A binder for this site on the acyl-coenzyme A thioesterase THEM4, from Chloroflexota, has to cover a surface made mostly of loops, where charged side chains and backbone groups lie among small nonpolar patches. Covering a nonpolar patch is generally favorable, but a polar group that gives up its water needs a new partner in return.

The target sequence is: MTSASASDGAFAGRIYNQICFACGDANGHGLHMRFERDGENAVRCVYVPKPEDQGFPGVVHGGIVAALLDESMAWAMWAWDRALGVTAKMETRYRRSATLDGPLTVRARVESVRGRRIEARAHIEDAQGATIAEATAVFMRFTPEEEQRVSIAIGRGEPSVEG

The starting design, a helical minibinder of 88 residues, is: SRALLREELDMMAERLARAKAFWKKAVKNKSPEKREAVRRLLDEEGEAEARRIREAVRDNPGITLGELRSAIQDFMVALHLAAEEIAQ

Predicted structure:
């Protein structure tokens, strides 16, 4: 049963960690983010908060907001050049609280690349278009050998936890 | 466990109720045609999809919590995007 054809959708041919907290289908505690291309080096994700995402009552926890920003920037790297890497630094400015009442739209893009160092930015808007938060980050791209090993490991498609 | 799946389905119902409140308010001052389209989307199509998800859980003893949560997120995203299109 799949009624959500919103995205075959995650990007044709992308292989990703099935238990990733942010985008993994098999992670029962995850966010299950879905991404669409939003330009050659940019992505968009519409995320509907769950009650379990709360910090203070009715307010999405700042850590969830940060995870939305971080994962979106990583997916922008994939959109740009199928790049995989790790977050080395992330700076986040929280502009207003996110509530549970409506969708959040996250947009991210790659801004610059210098060797293996990739700079990206992202922001989140609520349904009225108000900015919830914004971030910049530095990622360190895996070497080609590391990318190949990671891609192979992800391509096996096995969850790290049976269940 | 089946208990966690039931809790997730209860939360889905709550999330659907929030979506209804949000979008009915968002279209309050829009044309009657837009208000009716949002109502049909939320009260008819949304409820039907929620029912299909509940039935899928009932009928698939092997469904995992991750699979259910993924399906519910996809449902909620699709619902909100459709509502946004109508409301614009």
């Amino acid at each position: 049963m799949t009624s959500a054809s919103a995205s075959d959708g995650a990007f044709a041919g992308r292989i990703y960690n099935q238990i990733c907290f942010a985008c993994g289908d098999a992670n029962g505690h995850g966010l299950h983010m879905r991404f669409e291309r939003d330009g050659e080096n940019a992505v968009r994700c519409v995320y509907v908060p769950k009650p379990e995402d709360q910090g203070f009552p009715g307010v999405v926890h700042g850590g969830i907001v940060a995870a939305l920003l971080d994962e979106s920037m990583a997916w922008a790297m994939w959109a740009w050049d199928r790049a995989l890497g790790v977050t080395a630094k992330m700076e986040t400015r929280y502009r207003r609280s996110a509530t549970l009442d409506g969708p959040l739209t996250v947009r991210a893009r790659v801004e610059s690349v210098r060797g293996r160092r990739i700079e990206a930015r992202a922001h989140i808007e609520d349904a009225q278009g108000a900015t919830i938060a914004e971030a910049t980050a530095v990622f360190m791209r895996f070497t080609p050998e590391e990318e190949q090993r990671v891609s192979i490991a992800i391509g096996r498609g096995e969850p790290s936890v049976e269940g | 466990s089946r208990a966690l799946l039931r809790e997730e389905l209860d939360m889905m119902a709550e999330r659907l109720a929030r979506a209804k409140a949000f979008w009915k308010k968002a279209v309050k001052n829009k044309s009657p045609e837009k208000r009716e389209a949002v109502r049909r989307l939320l009260d008819e199509e949304g409820e039907a999809e929620a029912r299909r998800i509940r039935e899928a859980v009932r009928d698939n003893p092997g469904i995992t919590l991750g699979e259910l949560r993924s399906a519910i997120q996809d449902f909620m995203v699709a619902l909100h995007l459709a509502a946004e299109e109508i409301a614009q």

All structures and binding outcomes described here come from computation, and none has been measured. The binder meets the target through helices 1 and 3. Each variant applies its edits to the best design so far, and they are carried forward only where stated.

The first variant is Q73V/M76V, in helix 3. Binder Q73 lies against target H32 and Y47 and hydrogen bonds to the backbone of target V48, a residue that binder M76 also touches. In the prediction, Q73V/M76V probably makes no difference to binding. V76 still reaches target V48, while V73 meets target H32 and R34 but cannot supply the hydrogen bond. The binder shifts, losing a salt bridge from its R69 to target E52 and bringing its W23 against target P103, so gains may offset losses.

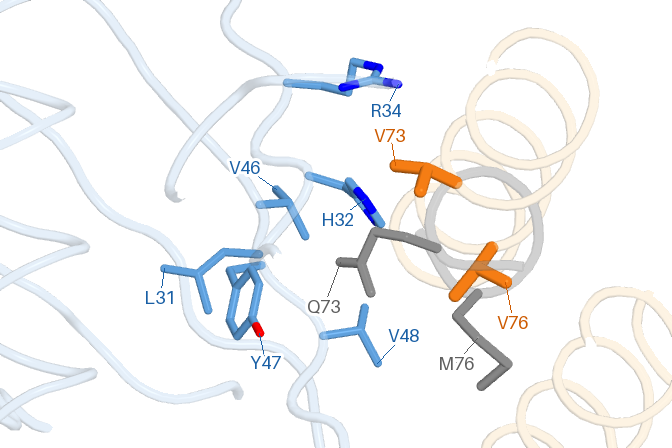
Q73V/M76V, with old side chains in gray, new ones in orange, and target residues including H32, R34, Y47 and V48 in blue. Only one of the repeated predictions is pictured each time, with dashes for its possible hydrogen bonds; the text follows the consensus of the predictions, so the two can differ.

D74V/V77W also alters helix 3, where D74 forms a salt bridge with target R34 and V77 rests on target V46. With these edits, the binder is predicted to bind far less tightly. No reliable bound structure emerges. Losing the charge pair and crowding the target strand with tryptophan are both plausible causes.

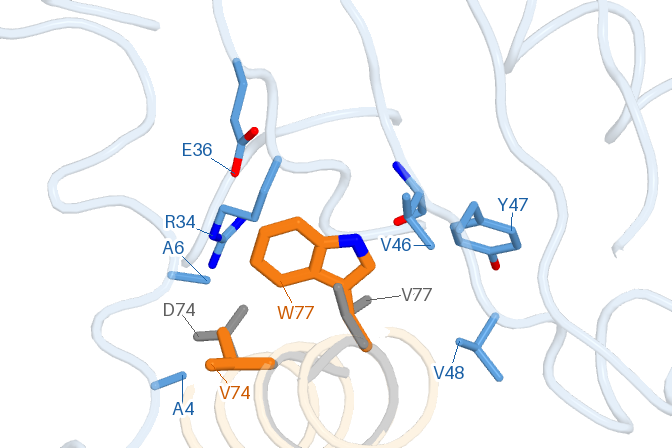
D74V/V77W laid onto the earlier design's pose, with target residues including R34 and V46.

M11F replaces a helix 1 methionine that touches target E52. Predicted binding deteriorates versus the best design so far. The variant cannot be placed on the target with confidence, so no contacts explain why this background disfavors the ring.

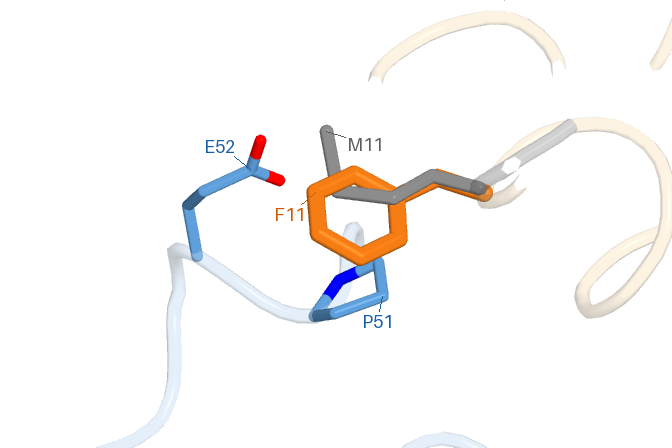
M11F, with target P51 and E52.

D74M/H80E changes the partner of target R34 and a helix 3 histidine that sits against target V48 and P103. The pair probably impairs binding, by a large computed margin. The bound arrangement is uncertain. Methionine cannot form the salt bridge, and glutamate would bring charge to a nonpolar patch, so either edit could be responsible.

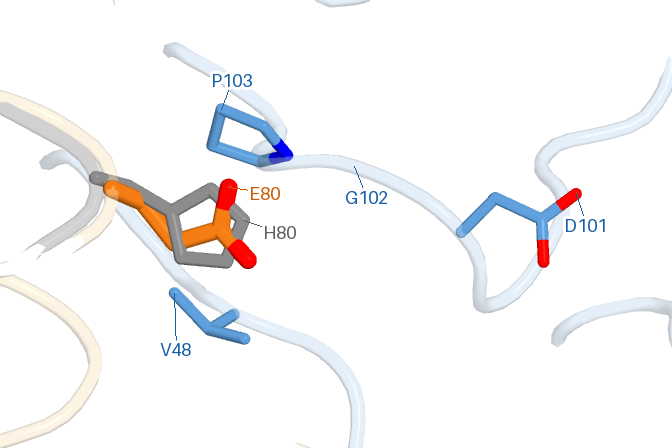
H80E laid onto the earlier design's pose, with target V48, D101, G102 and P103.

L42F/L79I replaces leucines in helices 2 and 3 that have no lasting contact with the target. With L42F/L79I, the modelled binder appears to bind more tightly, and both edits are carried forward. Neither new residue engages the target. Better packing within the binder is possible, but the contacts do not explain the gain.

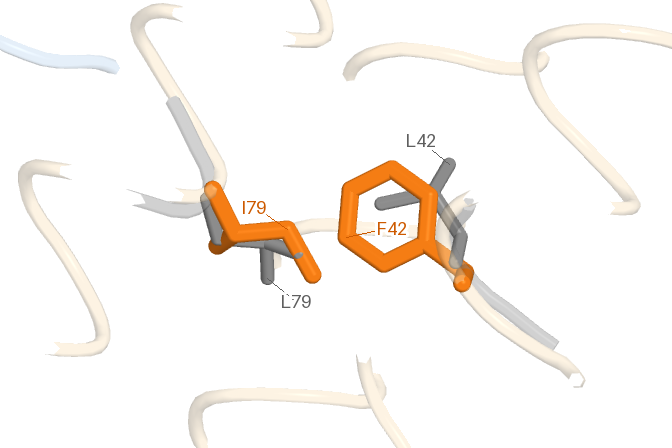
L42F/L79I, with no target residue near enough to draw.

L65K puts lysine at a helix 3 position that has no regular target partner. Predicted binding improves over the best design so far, and the edit is kept. K65 now lies against target G28, and binder R69 gains contact with target G28 and K50, despite sharing the latter's charge. Lysine may suit this loop because its long chain can pack while its charged tip stays in water.

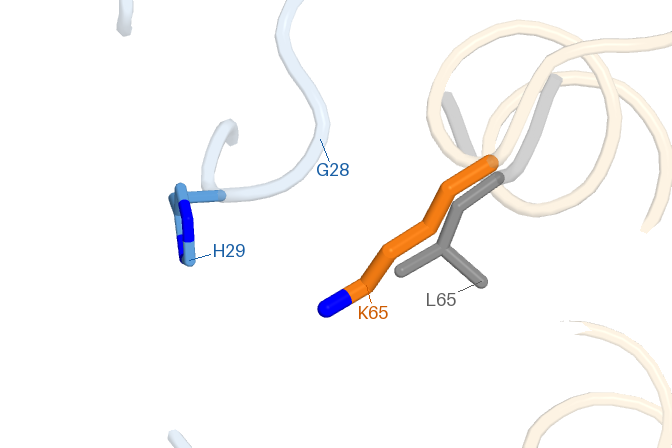
L65K, with target G28 and H29.

M11F/K24R alters helix 1, where M11 now touches target P51 and K24 has no stable contact. According to the prediction, the pair probably impairs binding. F11 lies against target E52, and R24 stays out of the interface. An acidic neighbor may suit the ring poorly, although the two edits are not separated here.

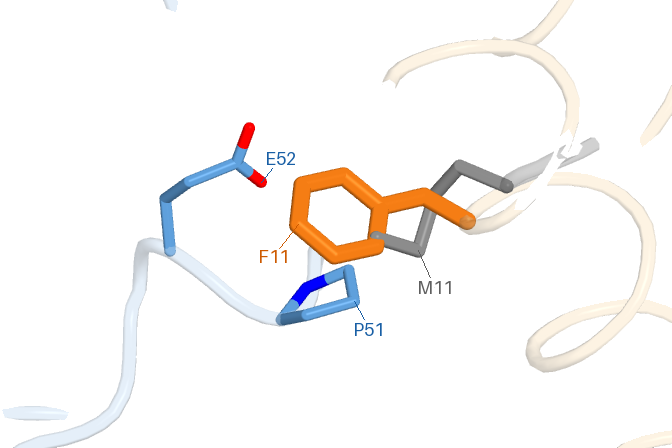
M11F, shown alongside target P51 and E52.

G66M/E84R changes two helix 3 residues: G66 grazes target D25 through G28 and H32, and E84 grazes target A127. With these edits, the binder is expected to bind less tightly. M66 presses on target A26 and G28, and R84 hydrogen bonds to target T105. However, binder K65 and R69 lose target G28, and binder S70 loses its packing with target H32. The glycine may be what lets the helix approach this loop closely.

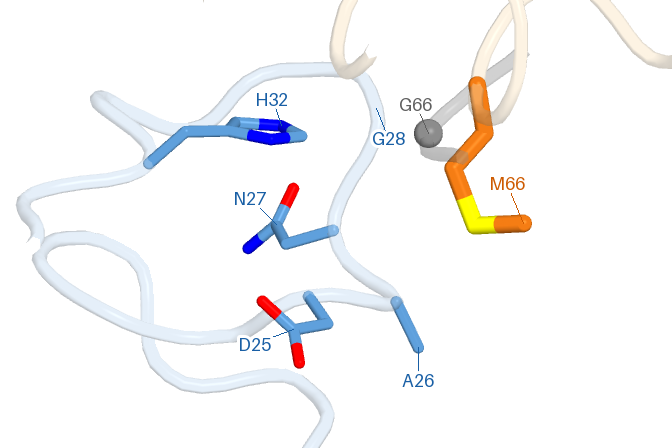
G66M, with target D25, A26, N27, G28 and H32.

M11F/I72D replaces the methionine beside target P51 and a helix 3 isoleucine with no persistent target contact. Computed binding improves over the best design so far, and both edits are carried forward. F11 now rests on target K50, while D72 has no regular partner on the target. Binder R15 moves its backbone hydrogen bond from target V48 to P49, and binder R18 and Q73 gain packing with target L100 and V48, respectively. Since M11F fares poorly in earlier backgrounds, D72 may help the ring settle against the lysine's hydrocarbon chain, but I72D is not tested alone.

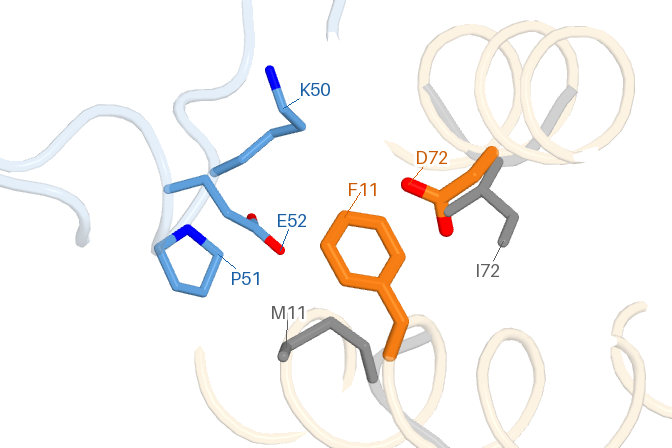
M11F/I72D, with target K50, P51 and E52.

E8Q/V38I changes residues in helices 1 and 2, neither of which now touches the target consistently. The pair probably makes no difference to predicted binding. The new side chains also lack target partners, which fits the neutral result.

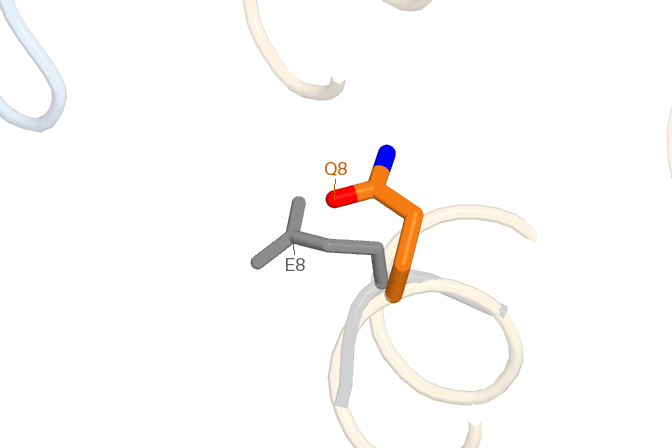
E8Q, with no target residue close enough to show.

R18F/D74Y replaces two charged residues. R18, in helix 1, lies along target L100 and forms a salt bridge with target D101, while D74 pairs with target R34. With R18F/D74Y, the modelled binder appears to bind far less tightly. F18 only brushes the arginine's former partners, Y74 finds no stable contact, and the binder shifts, with its F22 losing target A127. The likely reason is that neutral rings cannot replace the salt bridges, though each edit's share is unknown.

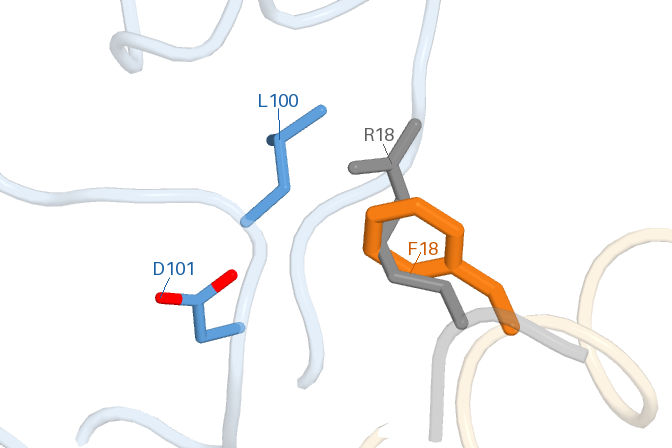
R18F, with target L100 and D101.

D74P changes only the aspartate that pairs with target R34. Predicted binding deteriorates versus the best design so far. P74 scarcely reaches the arginine, binder S70 loses contacts with target D25 and H32, and binder F11 leaves target K50. Every variant lacking D74 fares worse, which suggests that the salt bridge matters, although proline may also distort the helix.

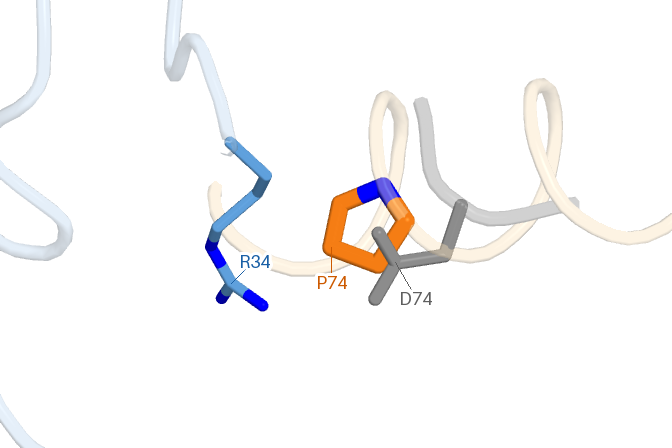
D74P, with target R34.

A13R replaces a helix 1 alanine that has no regular target contact. As modelled, A13R probably makes no difference to binding. The arginine finds no target partner either, so its charge presumably adds little.

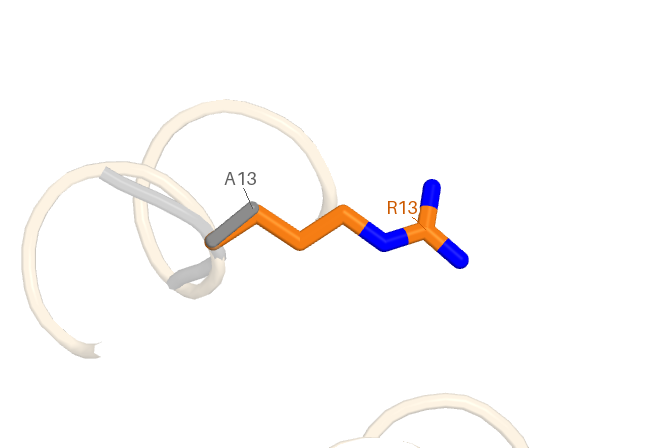
A13R, with no target residue within drawing range.

V38I, now alone, enlarges a helix 2 valine outside the interface. With V38I, the binder is predicted to bind just as tightly. I38 also stays outside the interface, and its extra carbon seems to be tolerated.

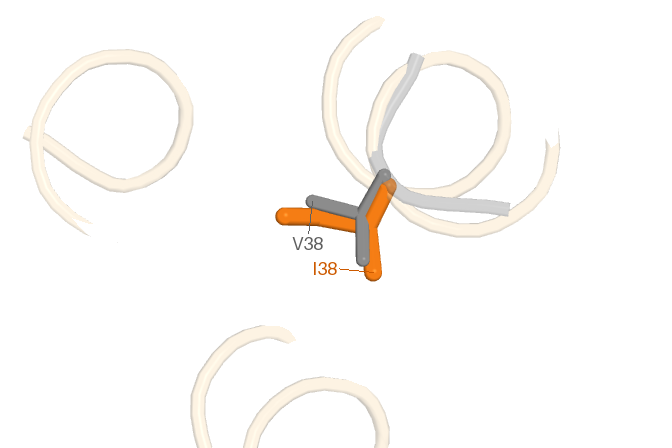
V38I, with no target residue near enough to appear.

D10E/W23Q alters two helix 1 residues without lasting target contacts. Predicted binding improves over the best design so far, and both edits are kept. Neither new residue holds the target, but binder F22 gains contact with target P103. Removing the neighboring tryptophan might let F22 settle better, though neither edit can be credited alone.

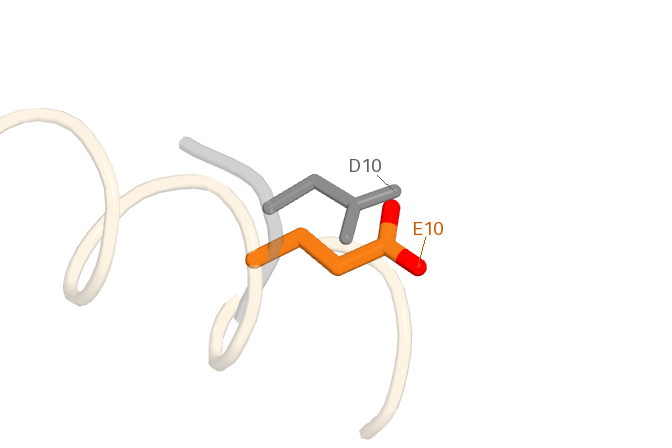
D10E, with no target residue close enough to draw.

M12H replaces a helix 1 methionine that has no consistent target partner. It probably makes no difference to computed binding. H12 likewise lacks a partner, and although binder R15 regains a hydrogen bond to the backbone of target V48, no clear benefit follows.

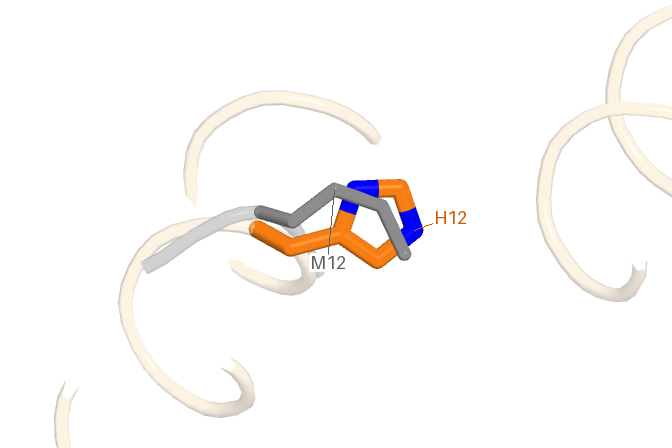
M12H, with no target residue near enough to show.

The best design overall carries D10E/M11F/W23Q/L42F/L65K/I72D/L79I. It is predicted to bind far better than the starting design, and its interface is modelled with confidence.

Its sequence is: SRALLREELEFMAERLARAKAFQKKAVKNKSPEKREAVRRLFDEEGEAEARRIREAVRDNPGITKGELRSADQDFMVAIHLAAEEIAQ

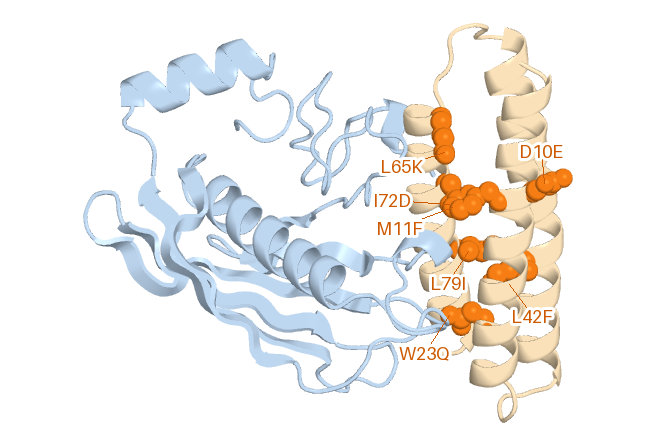
The final complex, with the target in pale blue, the binder in pale orange, and side chains that differ from the start as orange spheres.

The predictions favor a binder that answers the target's charges with opposite ones: an aspartate at binder position 74 for target R34 and, on less direct evidence, an arginine at 18 for target D101. Hydrogen bonds accompany these pairs, from binder S70 to target D25 and R34, and from binder R15 and Q73 to the backbones of target P49 and V48, respectively. Binder M76, V77 and H80 cover target V46, V48 and P103 with side chains of moderate size, and positions 73 and 76 tolerate valine together. The ring of binder F22 covers target D101 through P103 and A127.

Lysine is favored over leucine at binder position 65, beside target G28, while phenylalanine at 11, against target K50, is favored only in the company of I72D. The pairs L42F/L79I and D10E/W23Q help without steady target contacts of their own. The predictions disfavor replacing D74 and, with the caution due to paired edits, an aromatic ring at binder position 18, bulky residues at 66 or 77, and an acid at 80.